We start with a nanobody of 123 residues, modelled against a SPOR domain-containing protein from Rhodobacterales. The target sequence may be just one domain of that protein.

Here is the target: MQDVDPDTIPAGTRLVQLGAYDSPDVAKQEWDRLAARFGDYLAGKSRVIQLAESGGRNFYRLRAMGFADINDSRRFCSALVAERAECIPVSAK

And here is the starting nanobody: QVKLEESGGGSVQAGGSLRLSCAASGHISTFKIMGWFRQVPGKEREGVARIRTSDGSTWYADSVRDRFTISQDNAKNTVYLQMNSLKLEDTAIYYCTLNFSPLDFDAEHVAVWGQGTQVTVSS

Co-folded model of the target and the binder:
């Protein structure tokens, strides 16, 4: 597992969002939980923890990087959602 | 497979009230957050209110705090948006949404959108 700085990710890069949390430590804990549960899907994916602001509050997005195209990220999210896990295909801005 | 049905929109004079309803059906157990977005003509969609269905916790945009109230009927998988003291700037299409998180109000991160219901506030 490799952390990627969100500021280095080119705009348009296909990512998935796995959750939103109050702190980076919680986001890291959730990544470890997801990796234990979905190891085959998350193998070879990079962890991205992105500070964001919405509704007047700061929070942290947990994202995964390493998708070839939008179909790849959609297949990944379909698999997770079928197992009742959060996943939304997104693009880096 | 998932369906969101909004109702209760319409026209009202400024200072008036409306109540929107949204019933969810289908395979919705993964989505922990129901809520409302709105779109003012010519602008991007913005979050209005959310409720966590498990415990009833609520979140509101600052622009509607103390005027709008979100509530739920879990037996019916239905949420309501009571809109009081309506202003001209509340004129918008209101969308019911299913979401994974209460924190991320970004429209691109909404999991399921309803069709929308028009609210028009006139003076």
């Amino acid at each position: 597992m490799q952390d990627v700085d969100p500021d280095t990710i080119p705009a348009g890069t296909r990512l998935v969002q796995l959750g939103a949390y109050d702190s980076p430590d919680v986001a890291k804990q959730e990544w470890d939980r997801l990796a234990a549960r979905f190891g085959d899907y998350l193998a070879g994916k990079s962890r991205v923890i992105q500070l964001a602001e919405s509704g007047g509050r700061n929070f942290y997005r947990l994202r995964a990087m390493g998708f070839a195209d939008i179909n790849d990220s959609r297949r990944f999210c379909s698999a997770l959602v079928a197992e009742r896990a959060e996943c939304i295909p997104v693009s880096a801005k | 497979q998932v369906k969101l049905e909004e109702s209760g929109g319409g026209s009202v004079q400024a200072g008036g009230s409306l109540r929107l309803s949204c019933a969810a059906s289908g395979h919705i157990s993964t989505f922990k957050i129901m809520g409302w977005f709105r779109q003012v003509p010519g602008k991007e969609r913005e979050g209005v209110a959310r409720i966590r269905t498990s415990d009833g916790s609520t979140w509101y945009a600052d622009s509607v705090r103390d005027r709008f109230t979100i509530s739920q009927d879990n037996a019916k998988n239905t949420v309501y948006l009571q809109m009081n003291s309506l202003k001209l700037e509340d004129t918008a299409i209101y969308y019911c949404t299913l979401n994974f998180s209460p924190l991320d109000f970004d429209a691109e991160h909404v999991a399921v959108w309803g069709q929308g219901t028009q609210v028009t506030v006139s003076s």

Numbering runs sequentially along each chain, with no antibody scheme. Every structure and binding outcome you will meet comes from computation, not from experiment.

The nanobody sits mainly on the target's strands, using its CDR3 loop. Its F100 and L103 pack against the surface, H109 hydrogen-bonds to the target's R63, and its acidic D104, D106 and E108 meet the target's R61 and K93. From CDR1, T30 rests on the target's loop residue R84. Each round swaps binder residues in the parent sequence, meaning the best design so far.

## Round 1: D104N and D106N

Both aspartates form salt bridges with the target's R61, and D104 also hydrogen-bonds to Q17 and lies against F59. For this pair of swaps, predicted binding is lower, and no reliable pose emerges. Asparagine keeps the shape but drops the charge, so R61 probably wants an acidic partner. We keep the parent sequence.

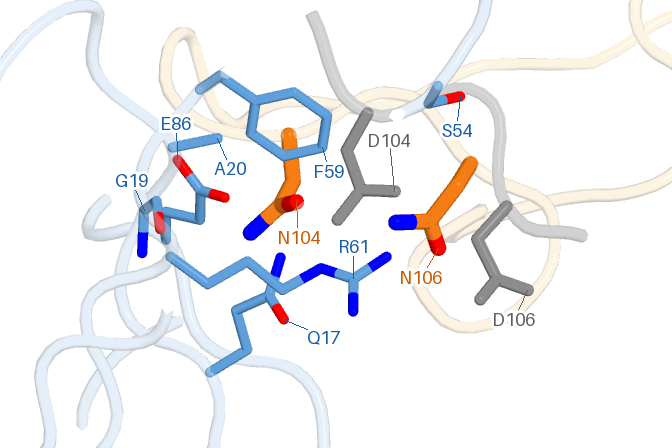
D104N and D106N on the earlier pose near target Q17, F59 and R61, with old side chains gray, new ones orange and target residues blue. Each close-up shows one of several predicted models, with close polar atoms joined by dashes; the text counts only contacts that most of the models share.

## Round 2: N99D and P102D

Neither of these CDR3 residues touches the target consistently. If tested, the variant should come out about level with the parent sequence. D99 stays out of contact, while D102 bridges to the target's R61, hydrogen-bonds to Q17 and packs against A20 and F59. But the binder's L103 loses A20 and Y21, its D104 loses Q17, and its R52 nears the like-charged R57. Gains and losses seem to cancel, and neither swap is kept.

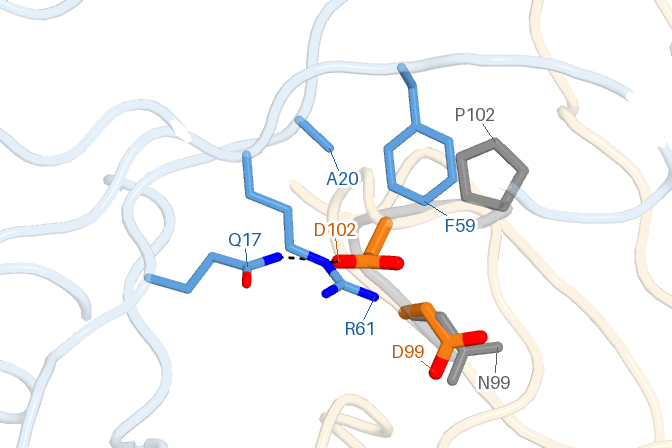
P102D and N99D, with the old binder laid onto the new pose, near target Q17, A20, F59 and R61.

## Round 3: L103K

L103 nestles among the target's A20, Y21, R57 and F59. The predicted outcome is a loss of affinity, with the binder's placement uncertain. Lysine likely suits this spot poorly, bringing a positive charge to a largely nonpolar patch beside an arginine. Leucine stays.

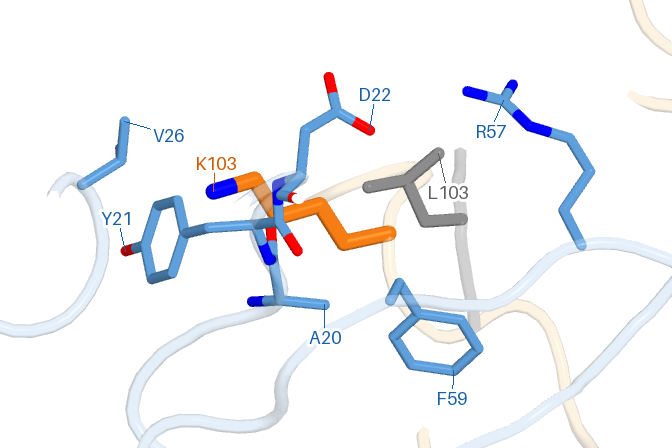
L103K on the earlier pose, near target A20, Y21, R57 and F59.

## Round 4: S101A and H109E

S101 grazes the target's A20 and E86, while H109 lies against Q17 and R61 and hydrogen-bonds to R63. With these swaps, modelled binding falls, and the pose is unreliable. An acid near arginines sounds attractive, but we cannot tell which swap is responsible. Both are dropped.

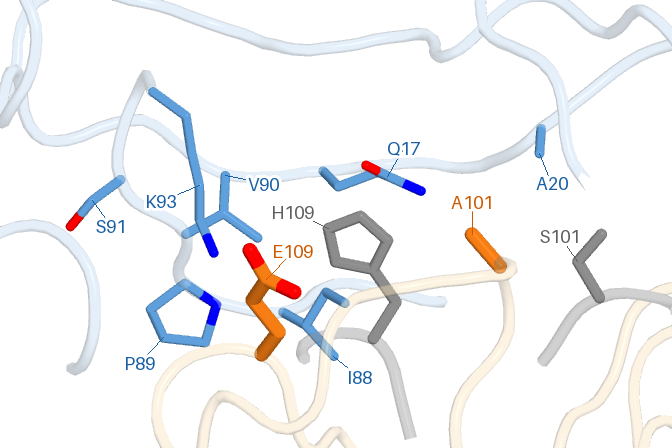
H109E and S101A, with target Q17, A20, I88 and V90.

## Round 5: H27E

Over in CDR1, H27 only brushes the target's R84. We expect this variant to finish ahead of the parent sequence. The glutamate now lies against R84 and forms a salt bridge with it, so complementary charge is the likely reason. E27 joins the parent sequence.

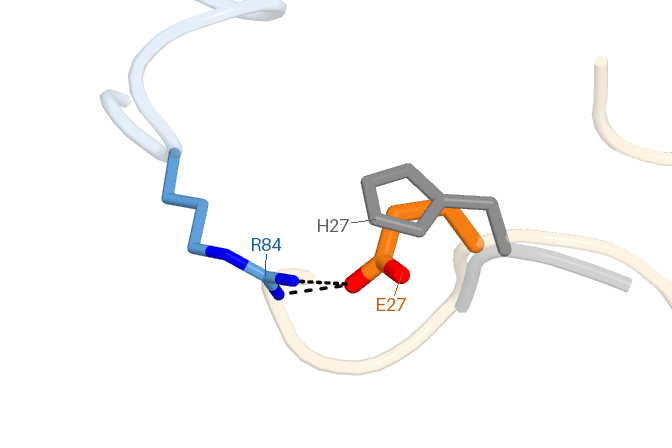
H27E beside target R84.

## Round 6: F100L and D106N

F100 rests on the target's E86 and I88, and D106 pairs with R61. The prediction is a large loss of affinity, without a dependable pose. The variant gives up both an aromatic ring and a charge, and either could matter. We carry neither swap forward.

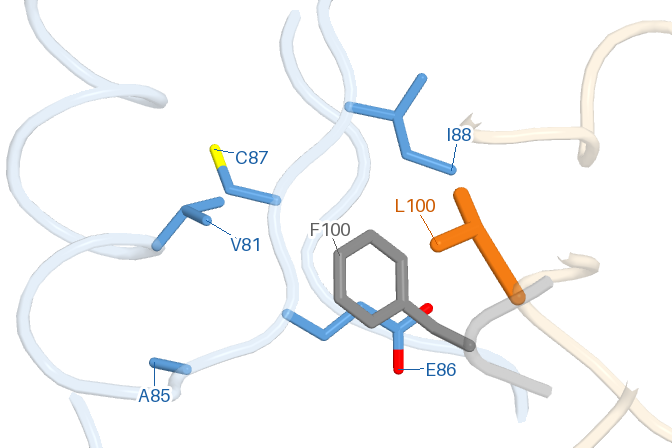
F100L on the earlier pose, near target A85, E86 and I88.

## Round 7: S101H and D106K

Again S101 is barely in contact, and D106 holds its salt bridge to the target's R61. For this pair, computed binding is far lower, and no pose is trustworthy. Lysine may be repelled by R61, and histidine may crowd the space serine occupied. The parent sequence stands.

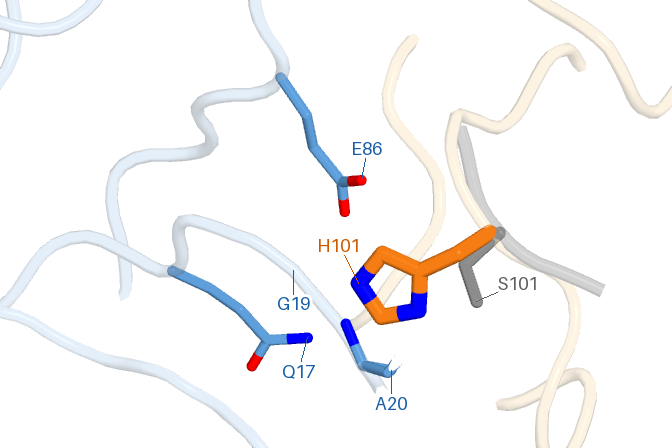
S101H on the earlier pose, near target Q17, G19, A20 and E86.

## Round 8: L103S

We return to the leucine lying on the target's A20, Y21, R57 and F59. In a test, the serine variant would be expected to fall far behind the parent sequence. Its placement is uncertain, but a small polar side chain presumably leaves that patch uncovered. We keep L103.

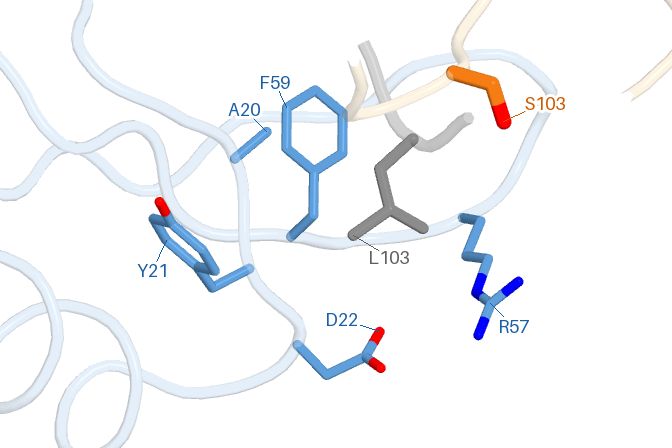
L103S on the earlier pose, near target A20, Y21, R57 and F59.

## Round 9: H109F

Here H109 leans on the target's R61 and hydrogen-bonds to R63. The forecast is a loss of affinity, and the binder finds no convincing position. Phenylalanine cannot make that hydrogen bond, and its larger, rigid ring may fit badly. The swap is set aside.

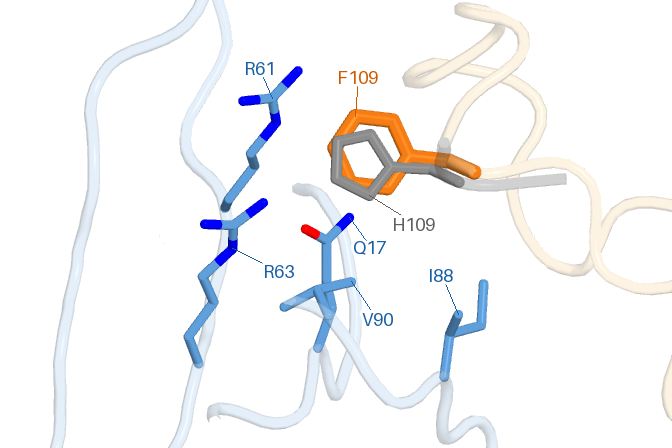
H109F, with target Q17, R61, R63, I88 and V90.

## Round 10: E27Y and F100I

E27 has its salt bridge to the target's R84, and F100 covers E86 and I88. With both swapped, predicted binding drops steeply, leaving no credible pose. Losing the charge pair, trading a flat ring for a branched chain, or both could explain it. Neither swap is retained.

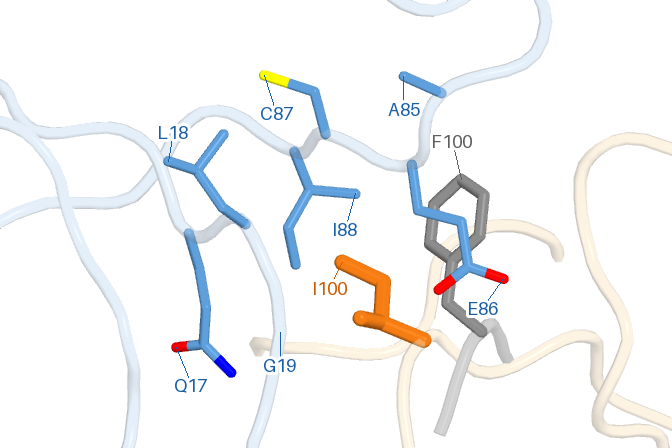
F100I, with target Q17, A85, E86 and I88.

## Round 11: T30I and P102D

T30 rests against the target's R84, while P102 has no lasting contact. This variant should, by prediction, come out ahead of the parent sequence. I30 also rests on R84, D102 makes no consistent contact this time, and the binder's D106 loses its bridge to R61. Isoleucine may cover the arginine's nonpolar stem better, but the contacts do not clearly explain the gain. Both swaps go forward.

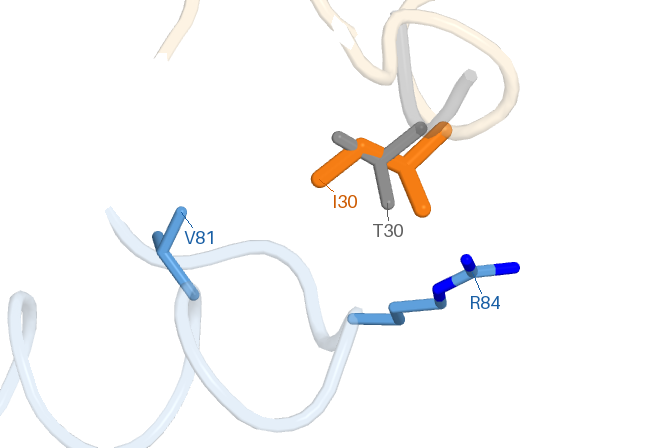
T30I beside target V81 and R84.

## Round 12: I30Q

Now we swap that isoleucine, which sits against the target's R84. The computed outcome is a loss of affinity. Glutamine only skims V81, R84 and A85, suggesting that a compact nonpolar side chain packs better here than a flexible polar one. I30 remains.

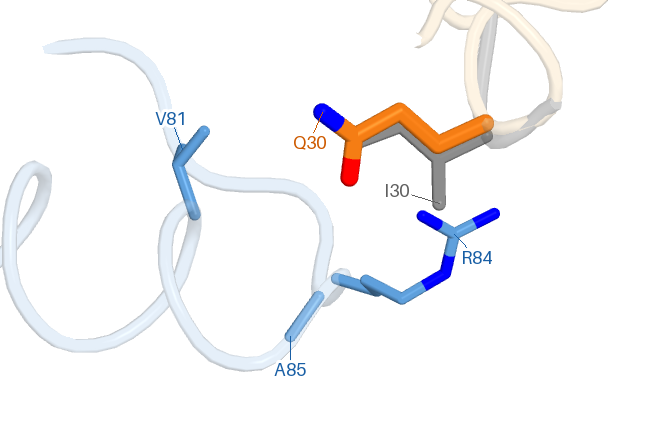
I30Q, with target V81, R84 and A85.

## Round 13: F100I and L103N

F100 lies on the target's E86 and I88, and L103 on A20, R57 and F59. For these swaps, expected binding is much weaker, and the pose is unresolved. Two packing residues change at once, probably loosening CDR3's hold, though we cannot divide the cost between them. The parent sequence is unchanged.

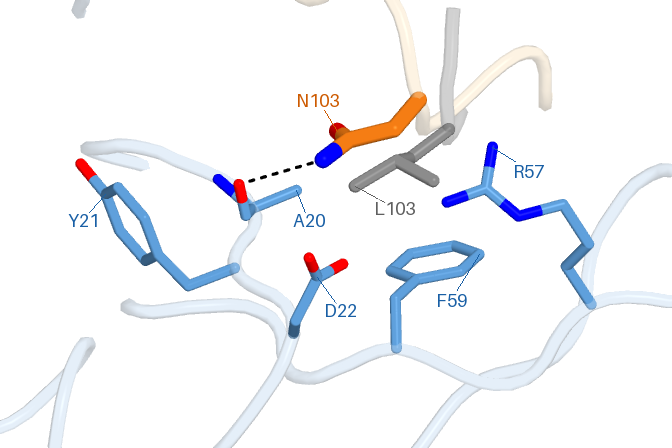
L103N, with target A20, Y21, R57 and F59.

## Round 14: F100L and S101Y

F100 still covers the target's E86 and I88, and S101 just reaches A20. If tested, this pair is predicted to trail the parent sequence badly. No dependable pose appears. Every variant lacking a ring at 100 has fared poorly, though always with a second swap, and here the bulky Y101 may also interfere. We discard both.

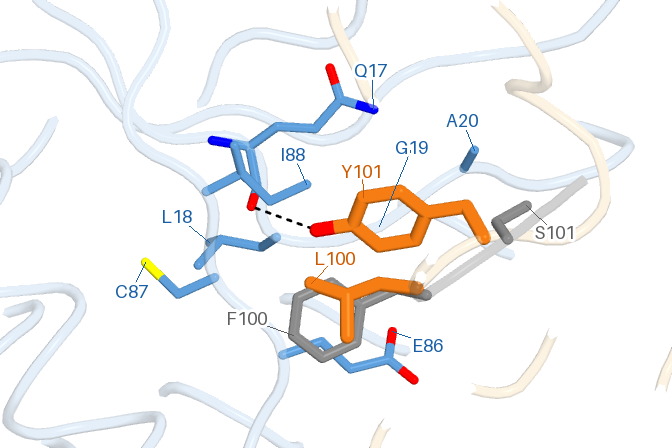
S101Y and F100L, with target Q17, A20, E86 and I88.

## Round 15: F100Y and H109L

F100 sits on the target's E86 and I88, and H109 now hydrogen-bonds to Q17 and R63. The predicted outcome is a large gain of affinity. Y100 keeps the same partners, and L109 packs against Q17 and I88. Elsewhere, the binder's I30 reaches A85 and its D106 regains the bridge to R61.

So the histidine's hydrogen bonds appear dispensable. Tyrosine preserves the ring, and leucine may fit beside I88 where phenylalanine could not, but neither swap is tested alone. Both enter the parent sequence.

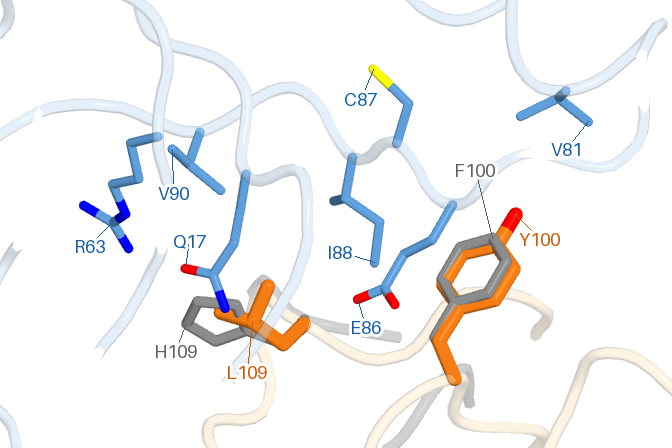
H109L and F100Y, with target Q17, R63, E86 and I88.

## Round 16: L103S

In this new parent sequence, L103 again contacts the target's A20, Y21, R57 and F59. With serine there, modelled binding is far lower. S103 merely grazes S54 and F59. The binder's D104 leaves Q17 and F59 for S54, and its D106 trades R61 for K93. Leucine therefore seems both to cover its patch and to position the neighbouring acids, and we keep it.

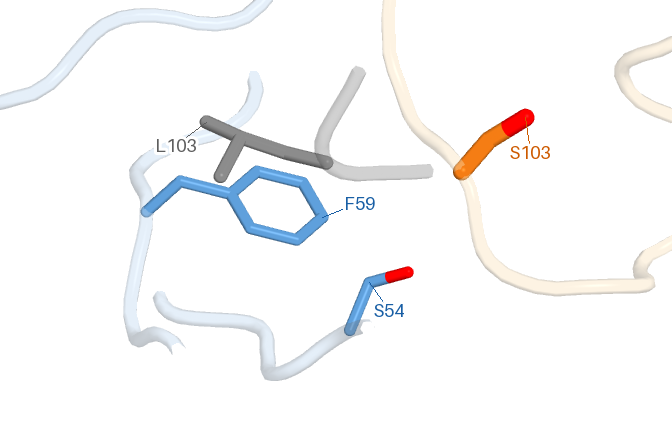
L103S, with the old binder laid onto the new pose, near target S54 and F59.

## What this target wants

The best design comes from round 15 and carries H27E, T30I, F100Y, P102D and H109L. It is predicted to bind far better than the start, with a confidently modelled interface.

Here is its sequence: QVKLEESGGGSVQAGGSLRLSCAASGEISIFKIMGWFRQVPGKEREGVARIRTSDGSTWYADSVRDRFTISQDNAKNTVYLQMNSLKLEDTAIYYCTLNYSDLDFDAELVAVWGQGTQVTVSS

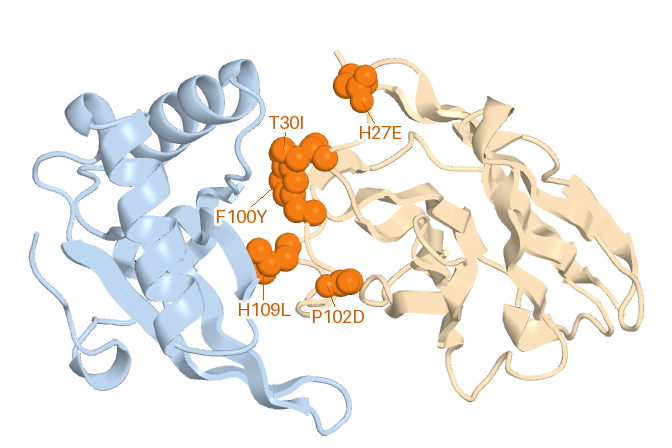
The final complex, with the target pale blue, the binder pale orange and side chains that differ from the start as orange spheres.

The predictions favor close packing across the target's strands. The clearest case is the binder's leucine at 103, on A20, Y21, R57 and F59. They also favor an aromatic ring at 100, over E86 and I88, and leucine at 109, against Q17 and I88, though that evidence comes from paired swaps.

Around this core, they favor acids facing the target's arginines: D104 and D106 at R61, and E27 at R84, although E27 only packs there in the final model. Isoleucine suits position 30, against R84 and A85. The binder's E108 adds contact with V90 and a hydrogen bond to the backbone of S91.

They discourage polar or charged residues at 103, glutamine at 30 and phenylalanine at 109. More tentatively, they argue against losing the ring at 100, adding bulk at 101, or removing the negative charge that faces the target's R61.